# Nanobody designs against a Streptomyces PadR family regulator

A glutamate stands out among the leucines and alanines on a helical face of the target, a PadR family transcriptional regulator from Streptomyces. The designs below vary a nanobody directed at that face. All structures and outcomes come from computation, not experiment.

Target sequence: MKTSLSLLRVLAALLEKPDDLAYGYDLMKATGLRSGSLYPILARLTAEGWVTRETEESRPSEGPARRYYRLTAHGAAEARRELASAATGLTFGHRPHLGVSGA

Starting nanobody: EVQLVESGGGLVQPGGSLRLSCAASGFIFQLFYMAWFRQAPGKEREFVAESGLASGVTYGASVVGRFTMSRDDSKNTVYLQMNSLRAEDTAVYYCAALLVTNRGGPYDYWGQGTLVTVSS

Backbone model:
Amino acid sequence: MKTSLSLLRVLAALLEKPDDLAYGYDLMKATGLRSGSLYPILARLTAEGWVTRETEESRPSEGPARRYYRLTAHGAAEARRELASAATGLTFGHRPHLGVSGA
Amino acid sequence: EVQLVESGGGLVQPGGSLRLSCAASGFIFQLFYMAWFRQAPGKEREFVAESGLASGVTYGASVVGRFTMSRDDSKNTVYLQMNSLRAEDTAVYYCAALLVTNRGGPYDYWGQGTLVTVSS
Repeated sequence: MKTSLSLLRVLAALLEKPDDLAYGYDLMKATGLRSGSLYPILARLTAEGWVTRETEESRPSEGPARRYYRLTAHGAAEARRELASAATGLTFGHRPHLGVSGA
Repeated sequence: EVQLVESGGGLVQPGGSLRLSCAASGFIFQLFYMAWFRQAPGKEREFVAESGLASGVTYGASVVGRFTMSRDDSKNTVYLQMNSLRAEDTAVYYCAALLVTNRGGPYDYWGQGTLVTVSS
């Protein structure tokens, strides 16, 4: 998976509590990304097996079931590697851009 | 080059307020926990506050309820709003940064500090 600043921000937010569930709305708040940027990244992480997308059991009186994301063991290891690599770089400006088509 | 530059320190009377700022550069700000520490003359460095990425702010017991930390990712800056200041708040205040994957270890970067003096 190619790395971008937006991807790194999502990975950092997920790694803050790697064993916990993460809701998309909370991830938007933590990363500053809008839904149009965040959800394609989450879809790619899901497709790559870095996170699982799960749904809370819905209760009719509580409205629609919420979706949340959880790092897999593979995803946590990959995310830590990506962040460690980015930290040693210090300047982001020369990193390849991620392809966004079909995301 | 990583830099953390604190500002906003000064002399203030007891009961007064002061707002500190810390401008960060040279690293990807959104990947780091940011924190405030302080050190009074002759004392050990004391934790003041830490701002998580998705979680809120954790405060030291001596300042909870009086100090408020915030971060502005668009300006690569953190703030410490200090209210109801007391003589025992007199210290050099330091900004610090910790990469999220280094949680539990020592902070990676430190600023030079800004002096806050609370005196009648």

Numbering is sequential along each chain, with no antibody scheme applied. The glutamate is the target's Glu16. Each design is compared with the parent sequence, meaning the best one so far, which is initially the starting nanobody.

## 1. Positions 27 and 99

Swapping phenylalanine 27 to tryptophan and leucine 99 to lysine gives a design predicted to bind much more weakly. In the parent sequence, Phe27 in CDR1 has no consistent target contact, while Leu99 in CDR3 rests against the target's Ala87. The variant has no reliable pose, and the effects of the added bulk and the new charge cannot be separated.

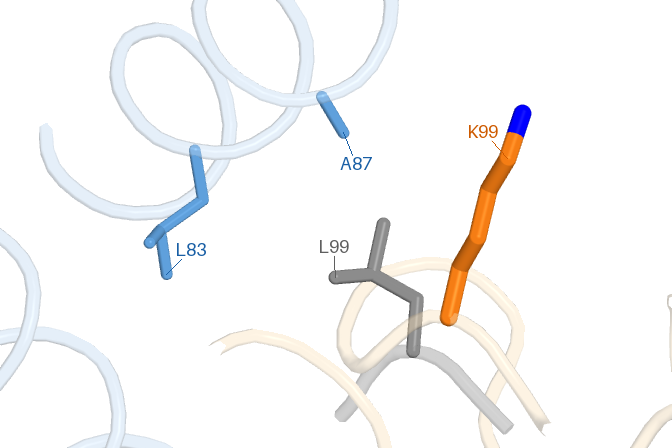
Leucine 99 to lysine near the target's Leu83 and Ala87, with the old side chain gray, the new one orange and target residues blue. Each close-up shows one of several predicted models, with close polar atoms joined by dashes; the text goes by what most predictions agree on, which may be fewer bonds.

## 2. Position 100

With valine 100 to arginine in CDR3, the nanobody is predicted to bind far more weakly. Val100 fits against the target's Ala12 and Glu16. Arginine could in principle pair with the glutamate, but no convincing complex emerges, perhaps because the space suits a short, nonpolar side chain.

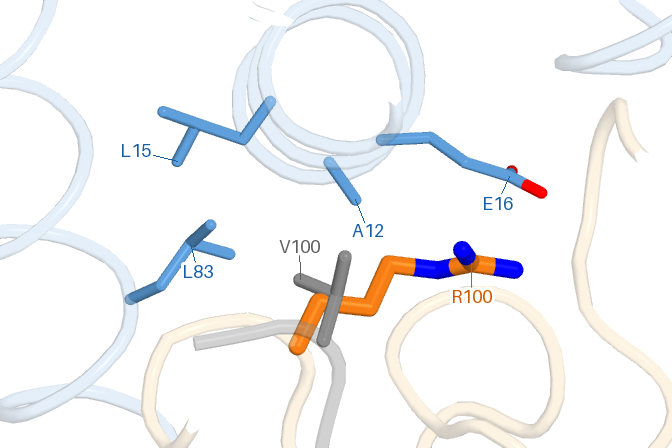
Valine 100 to arginine, with the target's Ala12, Leu15, Glu16 and Leu83.

## 3. Positions 28 and 30

Isoleucine 28 to threonine and glutamine 30 to glutamate, both in CDR1, leave predicted binding about the same. Ile28 lies against the target's Leu5 and Phe92, whereas Thr28 hydrogen bonds to the backbone of target Ala86 and Ala87. Glu30 keeps the glutamine's contact with target Arg9 and adds a salt bridge. The pose shifts, and the nanobody's Phe32 meets Ala87. These gains may simply offset the lost hydrophobic packing. Neither swap is kept.

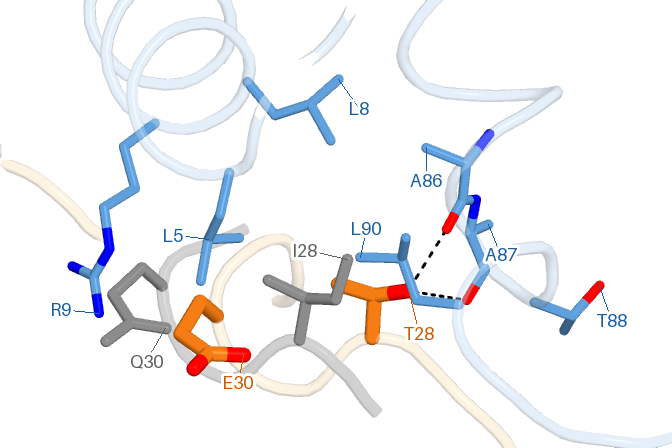
Isoleucine 28 to threonine and glutamine 30 to glutamate, with target residues including Leu5, Arg9, Ala86 and Ala87.

## 4. Position 26

Changing glycine 26 to leucine yields a design predicted to bind more weakly. This CDR1 glycine only grazes the target's Leu90, and the variant cannot be placed with confidence. Glycine allows backbone angles that leucine disfavors, so the cost may lie in the loop's shape.

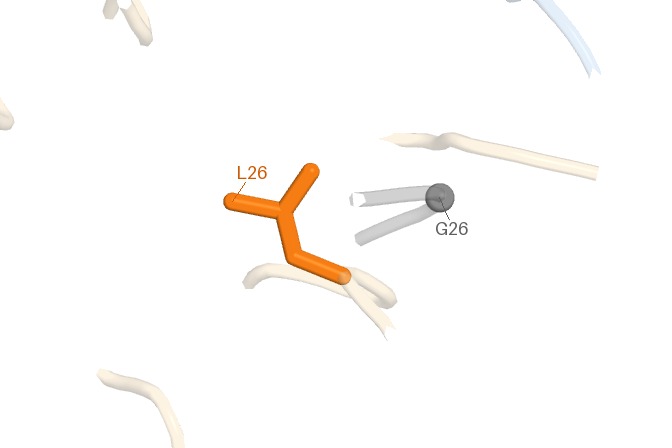
Glycine 26 to leucine, with no target residue close enough to be drawn.

## 5. Position 99

The swap of leucine 99 to glycine is also predicted to bind more weakly. It removes the side chain that covers the target's Ala87, and the resulting pose is uncertain. Together with the lysine in design 1, this suggests that the position benefits from a nonpolar side chain.

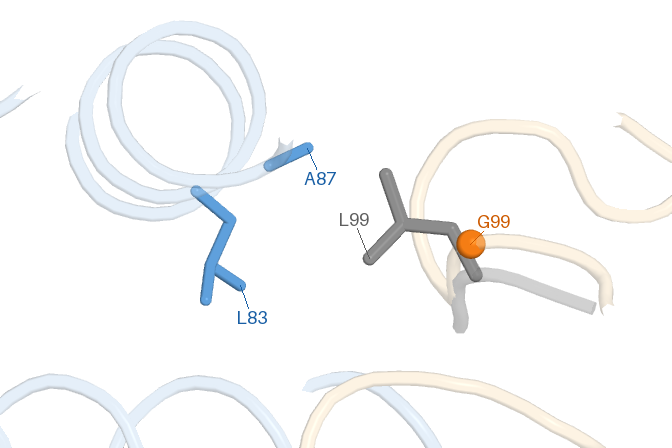
Leucine 99 to glycine beside the target's Leu83 and Ala87.

## 6. Position 101

Threonine 101 to isoleucine in CDR3 makes little difference to predicted binding. Thr101 sits against the target's Arg80 and Leu83, and isoleucine keeps those neighbors while reaching Ala84. Both side chains branch at the beta carbon, which may explain the similar fit. The parent sequence stays as it is.

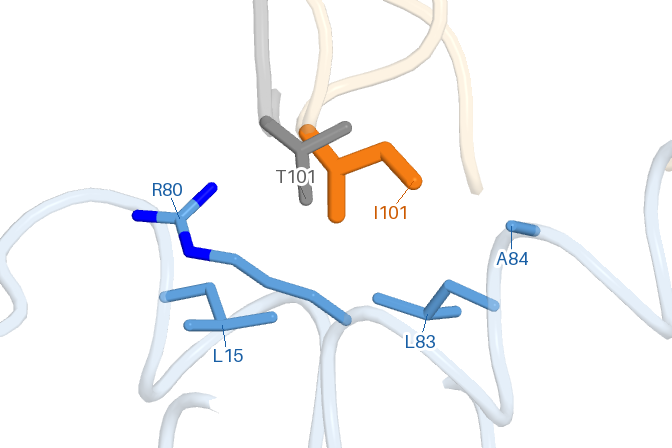
Threonine 101 to isoleucine, with the target's Leu15, Arg80, Leu83 and Ala84.

## 7. Position 52

A design carrying glycine 52 to lysine in CDR2 is predicted to bind about as tightly as the parent sequence. Like glycine, the lysine only brushes the target's Glu16, forming no salt bridge. The nanobody's Ala54 and Ser55 lose their backbone hydrogen bonds to Glu16, and the contacts do not explain why this costs so little. The swap is dropped.

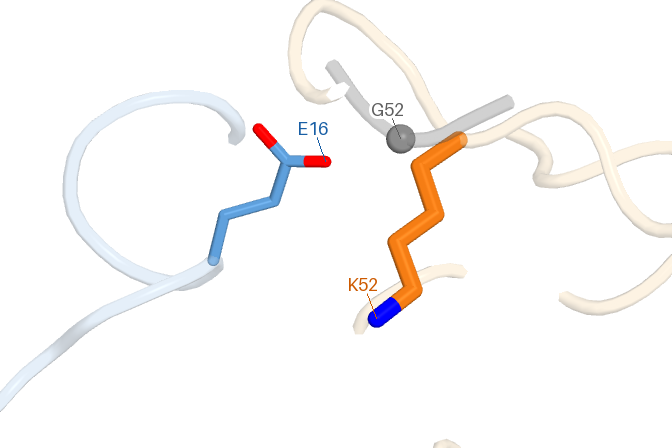
Glycine 52 to lysine near the target's Glu16.

## 8. Position 31

After leucine 31 to tyrosine in CDR1, the nanobody is predicted to bind much more weakly. Leu31 nestles against the target's Leu8 and Leu83, while the tyrosine variant has no dependable pose. A rigid ring with a polar tip probably fits poorly between these leucines.

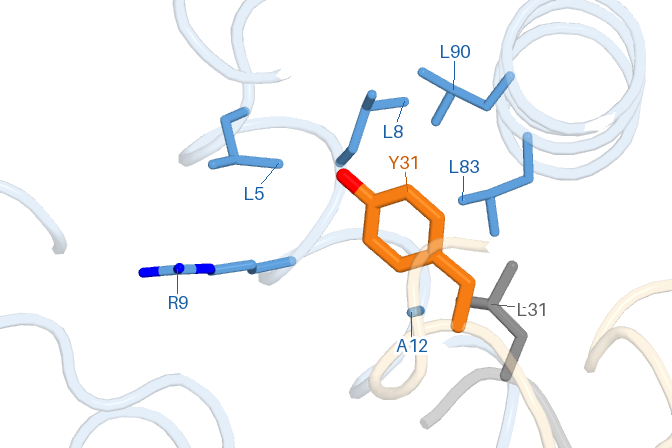
Leucine 31 to tyrosine among target residues including Leu8, Ala12 and Leu83.

## 9. Position 101

Predicted binding is essentially unchanged by threonine 101 to valine. Valine has nearly the same shape as threonine and meets the same target residues, Arg80 and Leu83, so the hydroxyl appears dispensable. The parent sequence retains threonine.

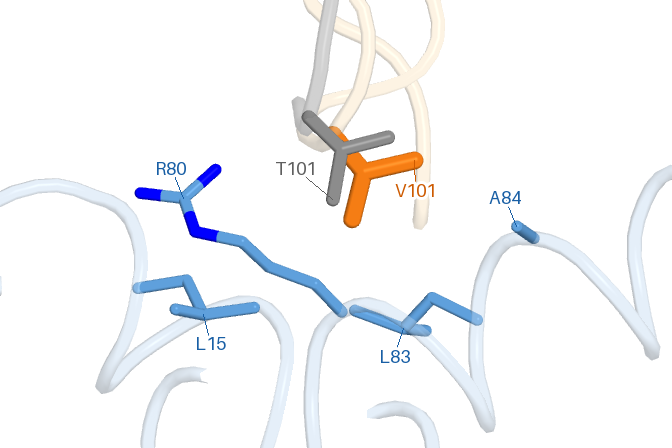
Threonine 101 to valine, with the target's Leu15, Arg80, Leu83 and Ala84.

## 10. Position 27

Phenylalanine 27 to serine produces a nanobody predicted to bind more weakly. Phe27 has no lasting target contact to lose and the variant's placement is unclear, so contacts offer no explanation. The ring may support CDR1 from within, a role that neither serine nor the larger tryptophan of design 1 would necessarily fill.

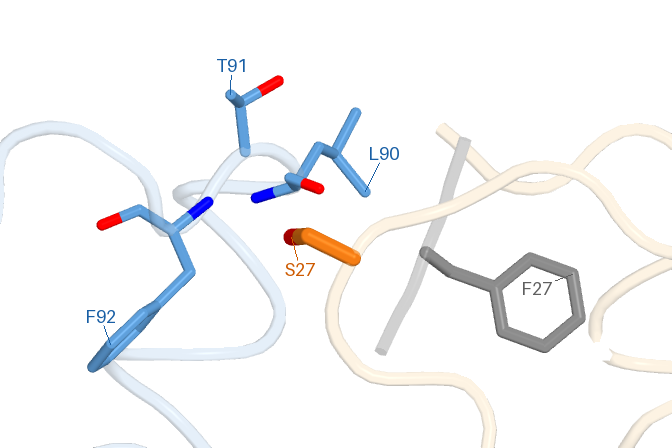
Phenylalanine 27 to serine, with the variant laid onto the earlier design's pose near the target's Leu90, Thr91 and Phe92.

## 11. Position 31

With leucine 31 to glutamine, the design is predicted to bind far more weakly. An amide replaces the hydrocarbon that meets the target's Leu8 and Leu83, and no trustworthy pose results. Since tyrosine also fares badly, this spot seems to need both leucine's moderate size and its nonpolar character.

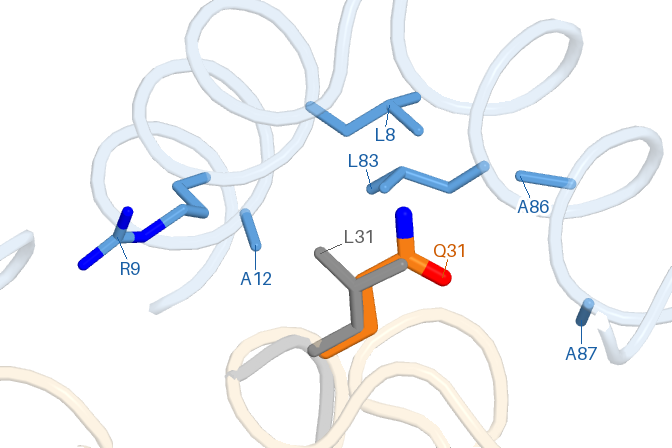
Leucine 31 to glutamine, with the variant laid onto the earlier design's pose near target residues including Leu8, Ala12 and Leu83.

## 12. Positions 54 and 101

Combining alanine 54 to methionine with threonine 101 to isoleucine gives a design predicted to bind more tightly. In CDR2, Ala54 offers only a backbone hydrogen bond to the target's Glu16. Met54 keeps it and extends into a largely nonpolar patch formed by target Ala13, Asp26, Leu27 and Ala30. Ile101 again adds target Ala84 to its contacts with Arg80 and Leu83. Because isoleucine alone changes little in design 6, methionine is the likely source of the gain. Both swaps enter the parent sequence.

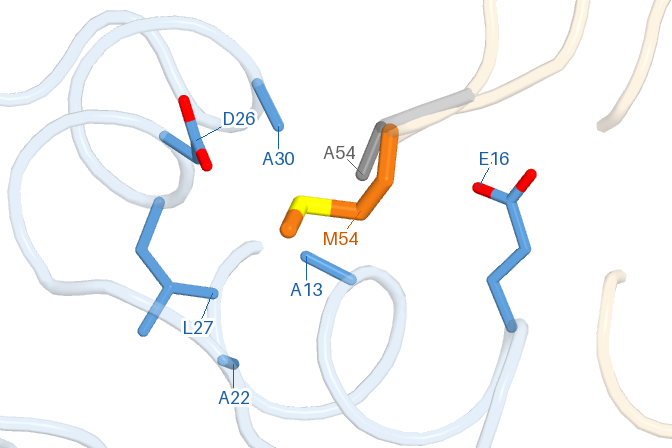
Alanine 54 to methionine, with target residues including Ala13, Glu16, Asp26, Leu27 and Ala30.

## 13. Position 55

Serine 55 to threonine in CDR2 leaves the nanobody predicted to bind about as tightly as before. Both residues hydrogen bond to the target's Glu16 through backbone and hydroxyl. Threonine also leans on Glu16 and Lys17 of the target as the pose shifts, with no clear benefit. Serine stays.

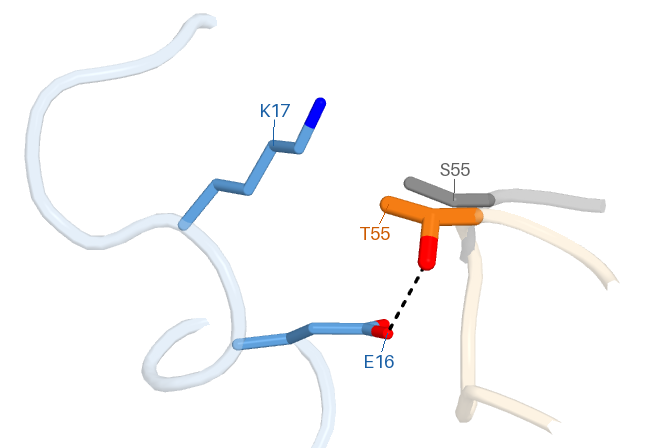
Serine 55 to threonine beside the target's Glu16 and Lys17.

## 14. Position 32

The design with phenylalanine 32 to tyrosine in CDR1 is predicted to bind more tightly. Phe32 has no regular contact with the target, and Tyr32 only skims the target's Ala87, too little to explain the gain. The hydroxyl may help settle the nanobody's loops. Tyr32 joins the parent sequence.

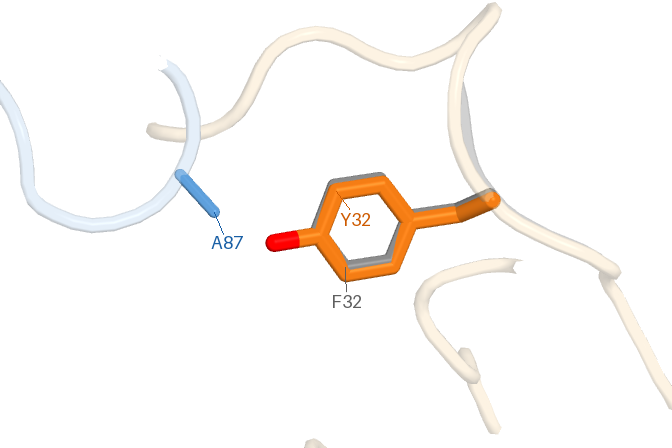
Phenylalanine 32 to tyrosine near the target's Ala87.

## 15. Position 30

On its own, glutamine 30 to glutamate has no appreciable effect on predicted binding. Either side chain lies against the target's Arg9. The pose shifts, but the salt bridge of design 3 does not appear, so opposite charges do not guarantee a pairing here. Glutamine is retained.

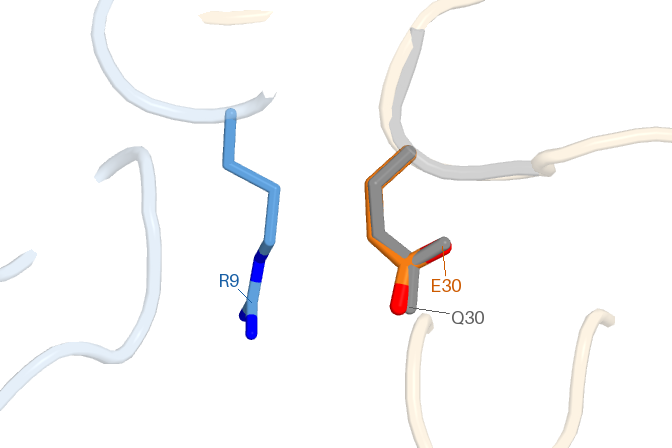
Glutamine 30 to glutamate next to the target's Arg9.

## 16. Position 101

Swapping isoleucine 101 to tryptophan makes a design predicted to bind much more weakly. The ring still meets the target's Leu83 and Ala84, but trades Arg80 for Ala87, and the nanobody's Val100 loses its contact with target Glu16. Threonine, valine and isoleucine all fit here, so tryptophan's bulk probably pushes CDR3 out of place.

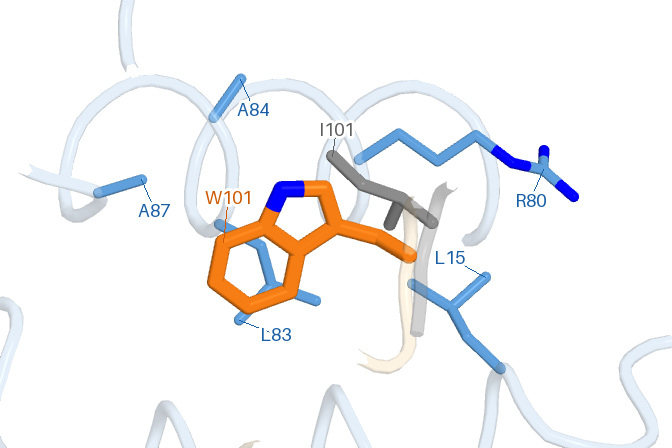
Isoleucine 101 to tryptophan, with the target's Leu15, Arg80, Leu83, Ala84 and Ala87.

## 17. Positions 54 and 101

Methionine 54 to phenylalanine, together with isoleucine 101 to threonine, is predicted to bind far more weakly. Phe54 preserves the backbone hydrogen bond and the contacts with target Asp26, Leu27 and Ala30, but presses on Glu16 instead of Ala13. Thr101 gives up target Ala84. Threonine and isoleucine perform alike in design 6, which points to the rigid ring being a poor substitute for flexible methionine, although that swap is not tested alone.

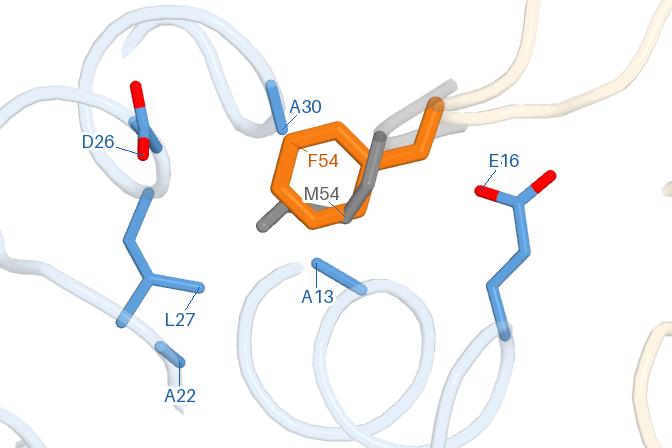
Methionine 54 to phenylalanine, with target residues including Ala13, Glu16, Asp26, Leu27 and Ala30.

## 18. Positions 52 and 55

With glycine 52 to asparagine and serine 55 to arginine, the nanobody is predicted to bind more weakly. Asn52 turns a glancing contact with the target's Glu16 into packing and a hydrogen bond. Arg55, however, loses serine's hydrogen bonds and finds no stable partner. The nanobody's Met54 also loses its backbone bond to Glu16 and its contact with target Leu27. The pair seems to unseat CDR2, and either swap could be responsible.

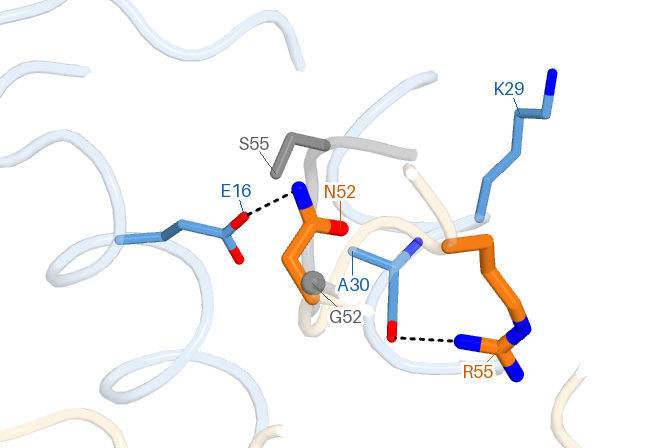
Serine 55 to arginine and glycine 52 to asparagine, with the old binder laid onto the new pose near the target's Glu16, Lys29 and Ala30.

## 19. Position 33

Tyrosine 33 to leucine in CDR1 gives a nanobody predicted to bind more tightly. Both side chains rest on the target's Glu16, but with leucine present, Arg103 in the nanobody's CDR3 forms a salt bridge to that glutamate. The nanobody's Leu31 also exchanges target Leu83 for Ala12. The smaller side chain may make room for the arginine. Leu33 is carried forward.

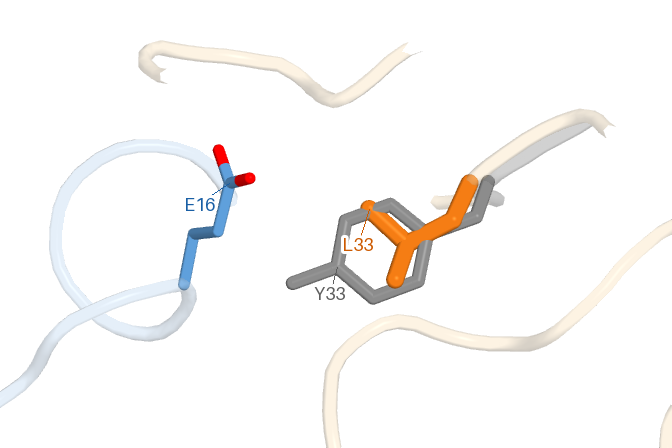
Tyrosine 33 to leucine beside the target's Glu16.

## The resulting nanobody

Design 19 is the best overall, differing from the start by Tyr32, Leu33, Met54 and Ile101. It is predicted to bind much more tightly than the starting nanobody, with a confidently modelled interface.

Final sequence: EVQLVESGGGLVQPGGSLRLSCAASGFIFQLYLMAWFRQAPGKEREFVAESGLMSGVTYGASVVGRFTMSRDDSKNTVYLQMNSLRAEDTAVYYCAALLVINRGGPYDYWGQGTLVTVSS

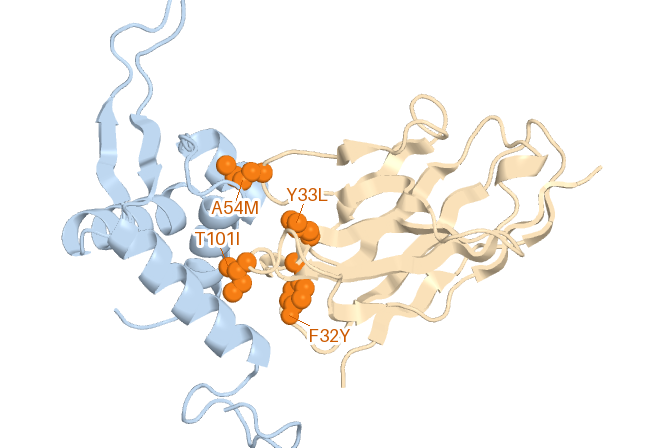
The final complex, with the target pale blue, the nanobody pale orange and side chains that differ from the start shown as orange spheres.

## What this target wants from a binder

The predictions favor surrounding the target's Glu16 with hydrogen bond donors and modest nonpolar side chains. The nanobody supplies the backbone of Leu53 and Met54, a hydroxyl at 55 and a salt bridge from Arg103, while Leu33 and Val100 pack alongside. Placement appears to matter more than charge, since lysine at 52 adds nothing and designs with arginine at 55 or 100 are predicted to bind more weakly.

On the surrounding helices, the predictions favor aliphatic side chains of matching size. These are leucine at 31 against target Leu8 and Ala12, flexible methionine at 54 against Ala13, Asp26, Leu27 and Ala30, leucine at 99 against Ala87, and a small branched residue at 101 against Arg80 and Leu83. They also favor tyrosine at 32 and keeping Gly26 and Phe27, possibly for loop shape.

The swaps to avoid, by these predictions, are aromatic rings at 31, 101 and probably 54, a polar side chain at 31, a long charged one at 100, and removal of the side chain at 99.